Nanobody mutations against a MerR-type helix-turn-helix protein

The target was an HTH merR-type domain-containing protein from Streptosporangiaceae, possibly just one domain: MRNVTDANGVRRWGVGELARATGLTVRALHHYDQIGLLTPRERTPSGHRRYTEHDLRRLYRIRALTALGLSLDEISSVLADQSDDLTALHTLLTTQLRGLNE

The starting binder was a 124-residue nanobody: QVQLVESGGGLVQAGDSLRVSCAGSGFVFEIINSGWFRQAPGKEREFVASILANGITNYADSVRGRFTISRDNAESMMYLQMNSLKPEDTAVYYCAADGGGLGRFGLPSRVKYWGQGTQVTVSS

Predicted complex (target, then binder):
Amino acid sequence: MRNVTDANGVRRWGVGELARATGLTVRALHHYDQIGLLTPRERTPSGHRRYTEHDLRRLYRIRALTALGLSLDEISSVLADQSDDLTALHTLLTTQLRGLNE
Amino acid sequence: QVQLVESGGGLVQAGDSLRVSCAGSGFVFEIINSGWFRQAPGKEREFVASILANGITNYADSVRGRFTISRDNAESMMYLQMNSLKPEDTAVYYCAADGGGLGRFGLPSRVKYWGQGTQVTVSS
């Protein structure tokens, strides 16, 4: 994966670089931002999106949870939980199982 | 505002092919799970096919090998190519977007967004 480092050696990606690196379109990344699920932590002085390693890890978590079949609302709930993803997922699935038994 | 509009339904003969389309707005197919359900007269709405955000596809056993789901993310379109159609495939076909039921077991109660449907009729 090609990345860009700033003057301090910290990895950063523009939206185009992140799209190429992840196989997503720029439009997909913009939509994640628009709905508040993945908002880049930084902007360049000119206002362009600047993704960090934290943002990249969050994106992969979003994509993994989507692959498990979760809706965007369910993913938002899992990521908003202060516990780790496995604990948050367990809570979500337990709630869904209770809904099926009613 | 999310909208789904199906098109491409019609009357065909058994053995024919037909492609139905779903135009989506207010979201992008690339970041959600989406798919197709169908409802024959007097029957429950049933799962046909899904395409996950990452591109993995799933099919009901009754259509596997005959139907192919695909999408064009740039045009905000999702498609269902239906080959070797049978009279049993006669139904209203609904596109579906965003929902826990699209990725695994085809649960219509867990689908968030529905289109209005397009009729497919297969005569013998």

The site included target helix residues Arg27, Ala28, His31 and Tyr32, the neighboring Leu24–Thr25 loop, and the stretch from Arg63 to Glu74. The nanobody's CDR1 supplied most of the initial packing, while CDR3 reached target Leu72, Asp73 and Glu74. Numbering is sequential along each chain, not by an antibody scheme. All structures were modeled, so every effect on binding is a prediction rather than a measurement.

The first variant, I31G/A53L/D98G, ranked far worse than the start. Binder Ile31 had nestled against target Ala28, His31, Tyr32 and Leu72, and binder Asp98 had hydrogen-bonded to the Leu72 backbone. Glycines removed both side chains, while leucine enlarged a marginal CDR2 position. No reliable pose emerged.

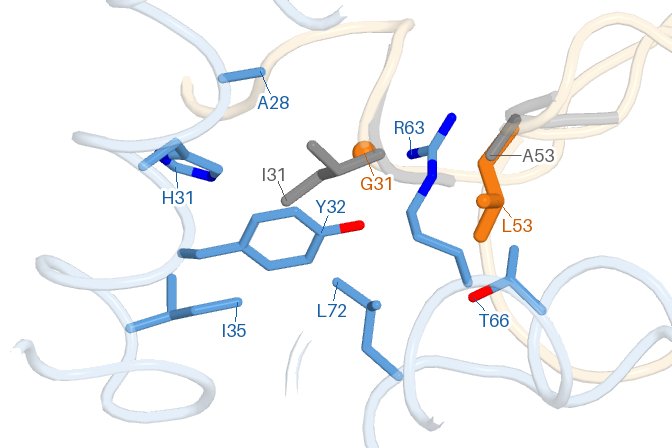
I31G and A53L overlaid on the earlier pose near target Tyr32 and Thr66, with old side chains gray, new ones orange and target residues blue. The close-ups each come from a single predicted structure, whose polar contacts are dashed; only those that persist from model to model count as bonds in the text.

D98T alone was strongly disfavored by the calculation. Threonine kept neither the hydrogen bond nor the packing with target Leu72, suggesting that this pose depended on aspartate's shape or carboxylate.

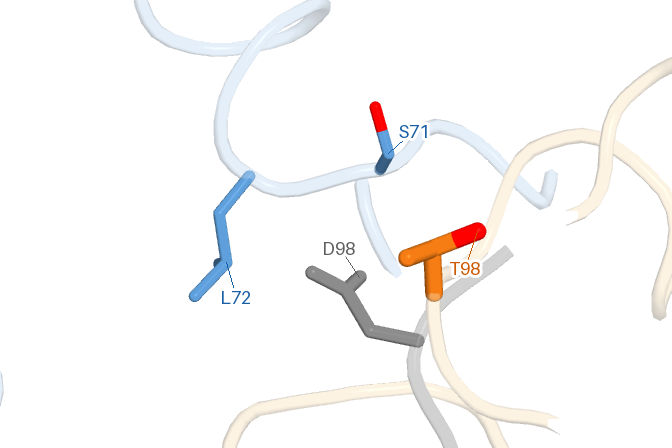
D98T beside target Ser71 and Leu72.

E30Y was predicted to diminish binding sharply. This CDR1 glutamate had lain against target Leu24, Thr25 and Ala28, hydrogen-bonding to Thr25's side chain and backbone. Tyrosine gave no dependable pose, perhaps because a bulky ring suits that polar spot poorly.

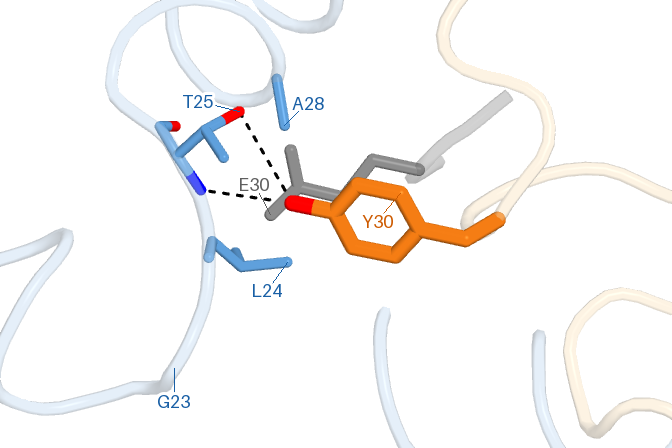
E30Y near target Leu24, Thr25 and Ala28.

I31F/D98S/G100S was computed to be highly unfavorable. Phenylalanine may have crowded the target helix, and serine may have fallen short of target Leu72, but without a trustworthy pose the cause remained open.

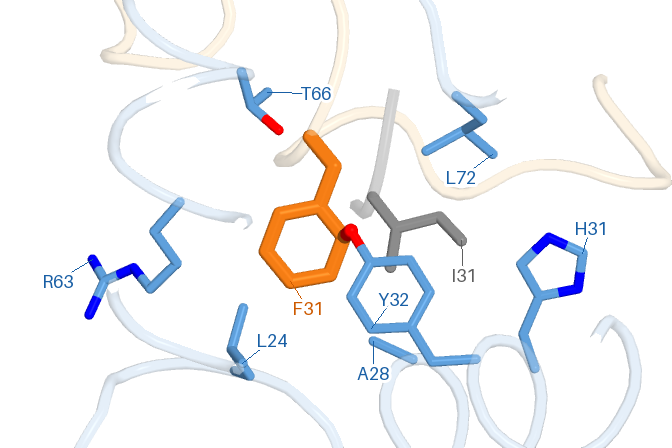
I31F among target Ala28, His31 and Tyr32.

E30D/D98N/G100I ranked much worse. Binder Asp30 kept a hydrogen bond to target Thr25 but lost the backbone bond and packing. Binder Asn98 still bonded to target Leu72, and Ile100 only grazed target Gly69. Shorter reach, lost charge or lost flexibility could each have contributed.

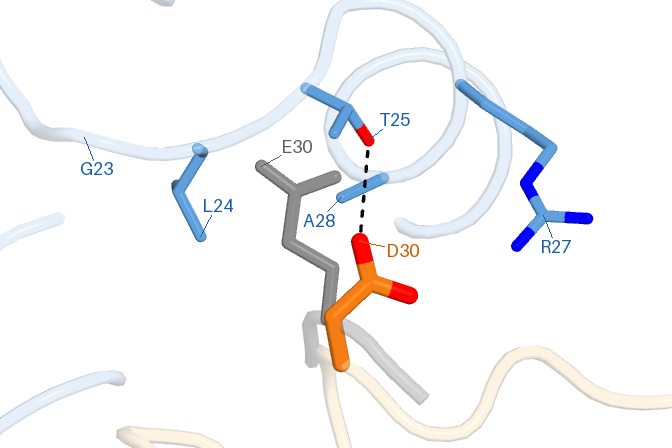
E30D beside target Thr25 and Ala28.

I32A was expected to enhance affinity and became the running best. Alanine in this CDR1 position still packed against target Leu72. Binder Lys112 gained packing with target Asp73, while framework Asn73 lost a hydrogen bond to target Arg27. The smaller side chain may have let the loop settle more comfortably.

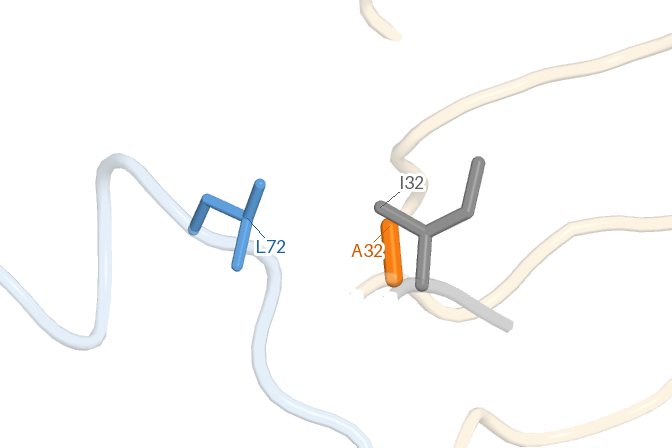
I32A next to target Leu72.

With Ala32 carried forward, E30T/G99S/R110S was heavily disfavored by the calculation. It removed the carboxylate facing target Thr25 and the arginine that salt-bridged to target Glu74, and the nanobody could not be placed reliably.

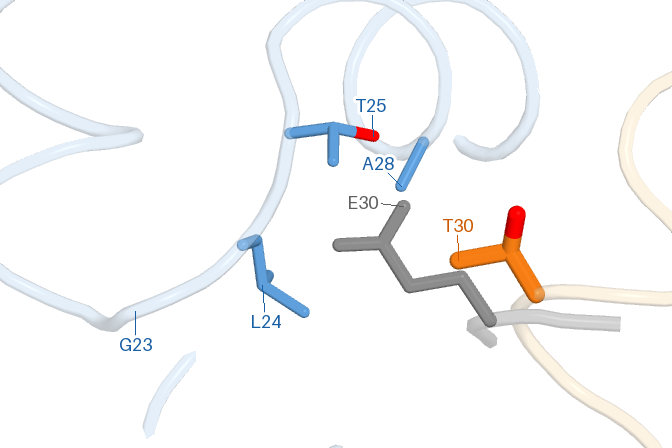
E30T near target Leu24 and Thr25.

I31Y/G100L/R110Q was expected to reduce affinity greatly. It put a large polar ring in place of a well-packed isoleucine, enlarged a CDR3 glycine and neutralized the partner of target Glu74. The binding geometry was left uncertain.

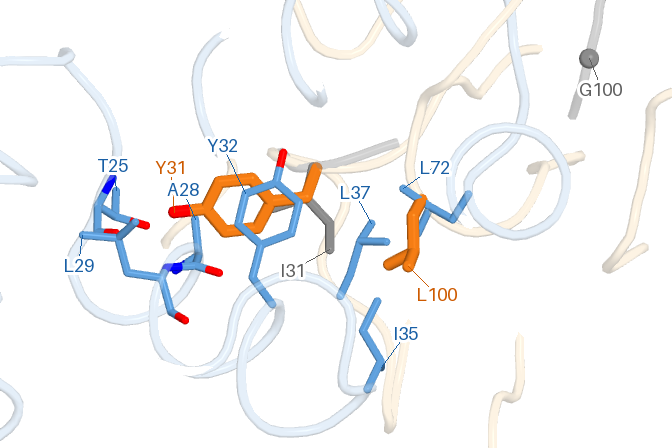
I31Y and G100L overlaid on the earlier pose, with target Ala28, Tyr32 and Leu72.

E30D/D98G/G100L ranked far below the running best. No convincing pose was found. Shortening the acid at target Thr25 while deleting the one at target Leu72 may have loosened both loops.

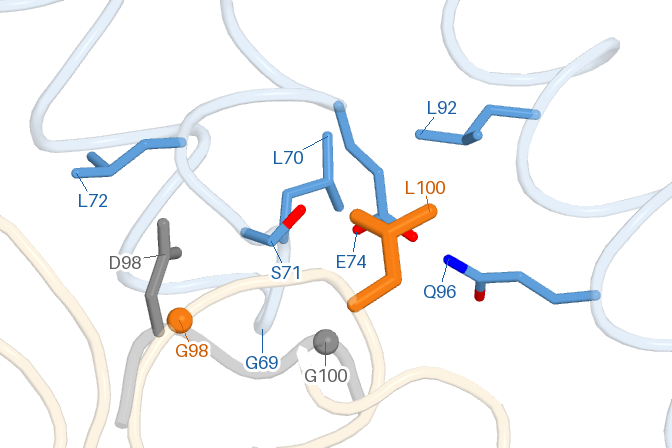
G100L and D98G overlaid on the earlier pose near target Gly69, Leu72 and Glu74.

F27L/L102K/R110Y was computed to be very unfavorable. Binder Tyr110 lost the salt bridge to target Glu74, Leu27 and Lys102 made only glancing contacts, and Ala32 left target Leu72. New hydrogen bonds to target Gly69 and Arg27 apparently did not compensate.

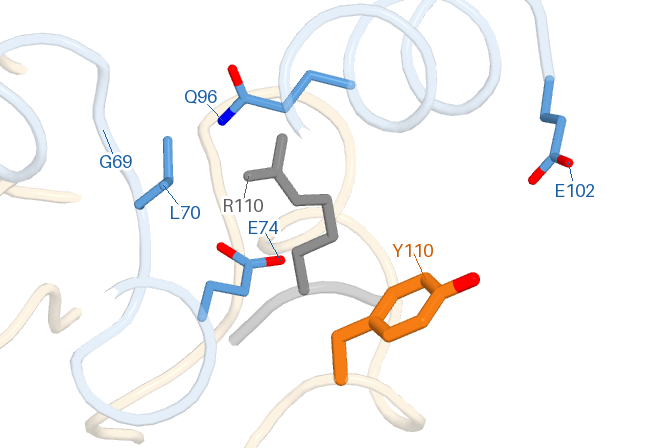
R110Y with target Glu74 and Gln96.

G103L/G106A/V111Y was predicted to boost binding, and all three mutations joined I32A in the running best. Where glycine had made no lasting contact, binder Leu103 packed against target Gln96, Leu97 and Leu100. The pose shifted: CDR2 Asn54 engaged target Ala67, while binder Ile31 lost its packing and Asp98 its hydrogen bond with target Leu72. Burying leucine against leucines is a plausible explanation, since Ala106 and Tyr111 made no steady contact, but no mutation was isolated.

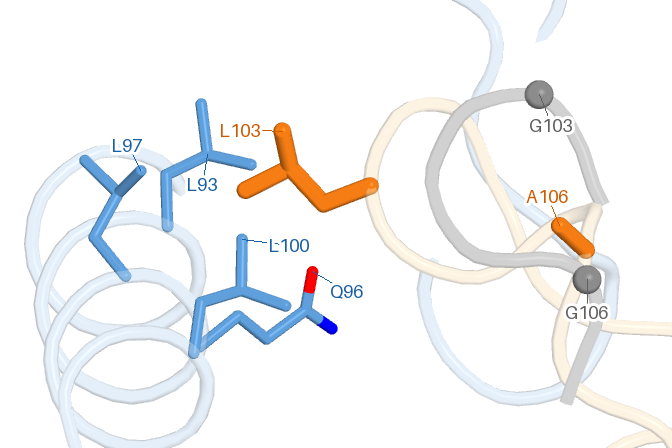
G103L and G106A, with the old binder overlaid on the new pose, and target Gln96, Leu97 and Leu100.

N33G/N54R/R104K ranked far worse than this new running best. The binder asparagines had hydrogen-bonded to the backbones of target Gly69 and Ala67, respectively, and Arg104 had rested on target Gln96. Replacing them all left no credible pose.

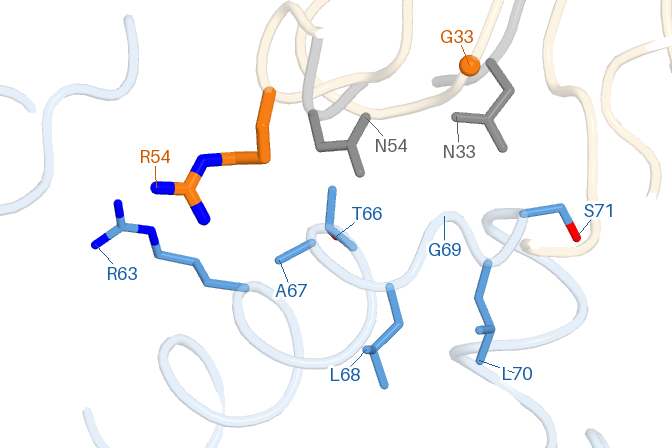
N54R and N33G near target Ala67 and Gly69.

N33Y/N54V/L103N was predicted to diminish binding markedly. Tyrosine and valine still touched target Gly69 and Ala67 but lacked the hydrogen bonds. In a shifted pose, binder Asn103 abandoned the target's leucine patch, consistent with a polar amide being a poor match there.

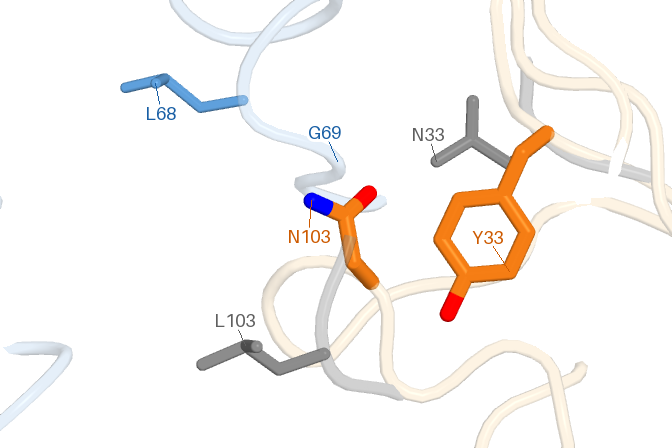
L103N and N33Y near target Leu68 and Gly69, with the old binder overlaid on the new pose.

G26A/E30D/L102I ranked about the same and was not kept. Binder Ala26 stayed peripheral, while Ile102 preserved a backbone-to-backbone hydrogen bond with target Gly69 and added packing. Binder Asp30 lost the bonds to target Thr25, so either these were dispensable here or the other mutations offset their loss.

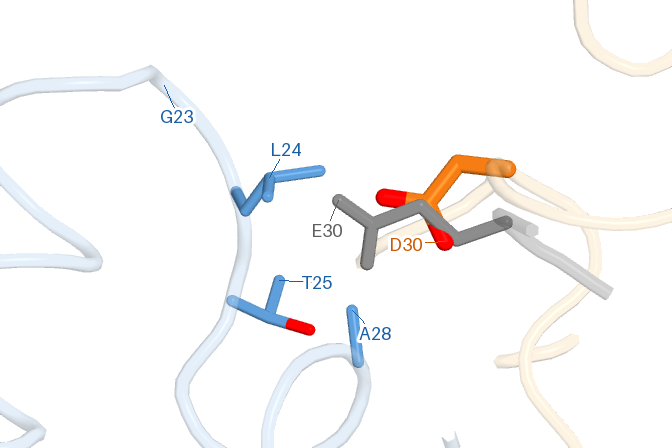
E30D with target Leu24, Thr25 and Ala28.

The calculation strongly disfavored N54L/G100R/L103I. Binder Leu54 lost the hydrogen bond to target Ala67, and Ile103 packed only against target Leu100. Binder Arg100 reached target Ser71 and Glu74, but the pose moved and Leu102 lost its bond to target Gly69.

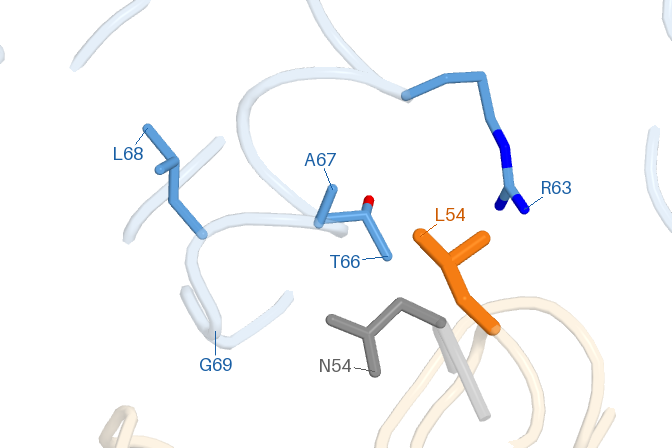
N54L beside target Thr66 and Ala67.

D98P/G99A/L102F was expected to reduce affinity substantially. Binder Phe102 spread over target Gly69, Leu70, Glu74 and Leu93, yet the backbone bond to Gly69 disappeared, as did the salt bridge between binder Lys112 and target Asp73. Proline and alanine may also have constrained CDR3.

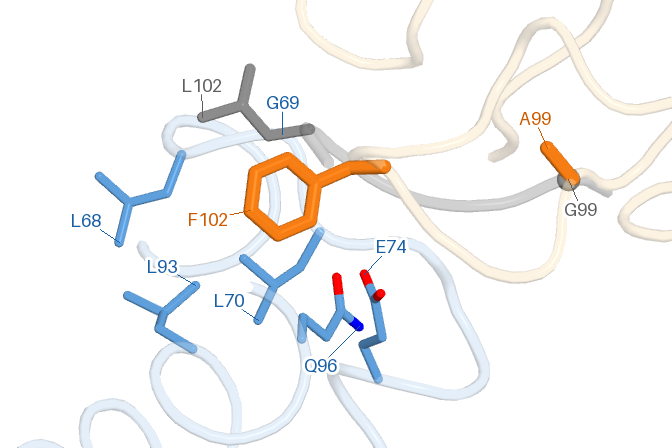
L102F and G99A with target Gly69, Glu74 and Leu93.

I31Y/N33F/G100S ranked much worse. Aromatic rings replaced the isoleucine on the target helix and the asparagine bonded to target Gly69. Crowding is plausible, though no reliable pose was available to confirm it.

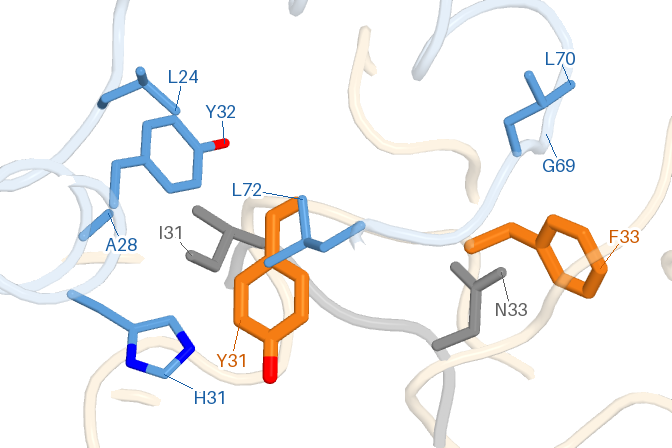
I31Y and N33F near target His31, Tyr32 and Gly69.

G101A alone was computed to be severely unfavorable. Both residues merely brushed the target around Gly69 and Glu74, and binder Ile31 and Asp98 even regained contacts with target Leu72. The contacts do not explain the drop; CDR3 may need a backbone conformation that favors glycine.

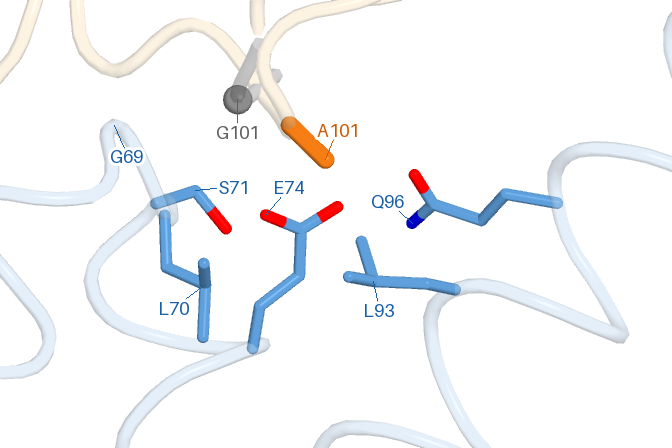
G101A near target Gly69 and Glu74.

The overall best design carried I32A, G103L, G106A and V111Y, and ranked far better than the start, with a confidently predicted interface: QVQLVESGGGLVQAGDSLRVSCAGSGFVFEIANSGWFRQAPGKEREFVASILANGITNYADSVRGRFTISRDNAESMMYLQMNSLKPEDTAVYYCAADGGGLLRFALPSRYKYWGQGTQVTVSS

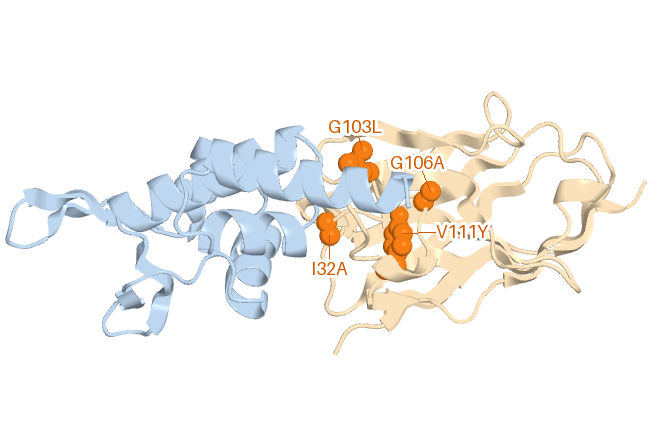
The whole final complex, with the target pale blue, the binder pale orange and side chains that differ from the start as orange spheres.

For this target, the predictions favor compact aliphatic side chains in CDR1: Val28 and Ile31 against the target helix around Ala28 and His31, and a small Ala32 against target Leu72. They also favor the CDR3 set that places Leu103 on target Gln96, Leu97 and Leu100, with Arg104 alongside on Gln96.

The favored polar contacts run from binder Asn33, Asn54 and the Leu102 backbone to the target backbone at Gly69 and Ala67, and from binder Lys112 to target Asp73. An acid suits binder position 30, where glutamate reaches target Thr25, although aspartate was tolerated in one combination.

The clearest things to avoid are tyrosine at binder position 30, alanine at 101 and, at least in the starting pose, threonine at 98. Aromatics at 31 or 33 and replacements of Asn54, Gly99, Gly100 or Arg110 were also disfavored, but only in combinations, so their individual costs are unknown.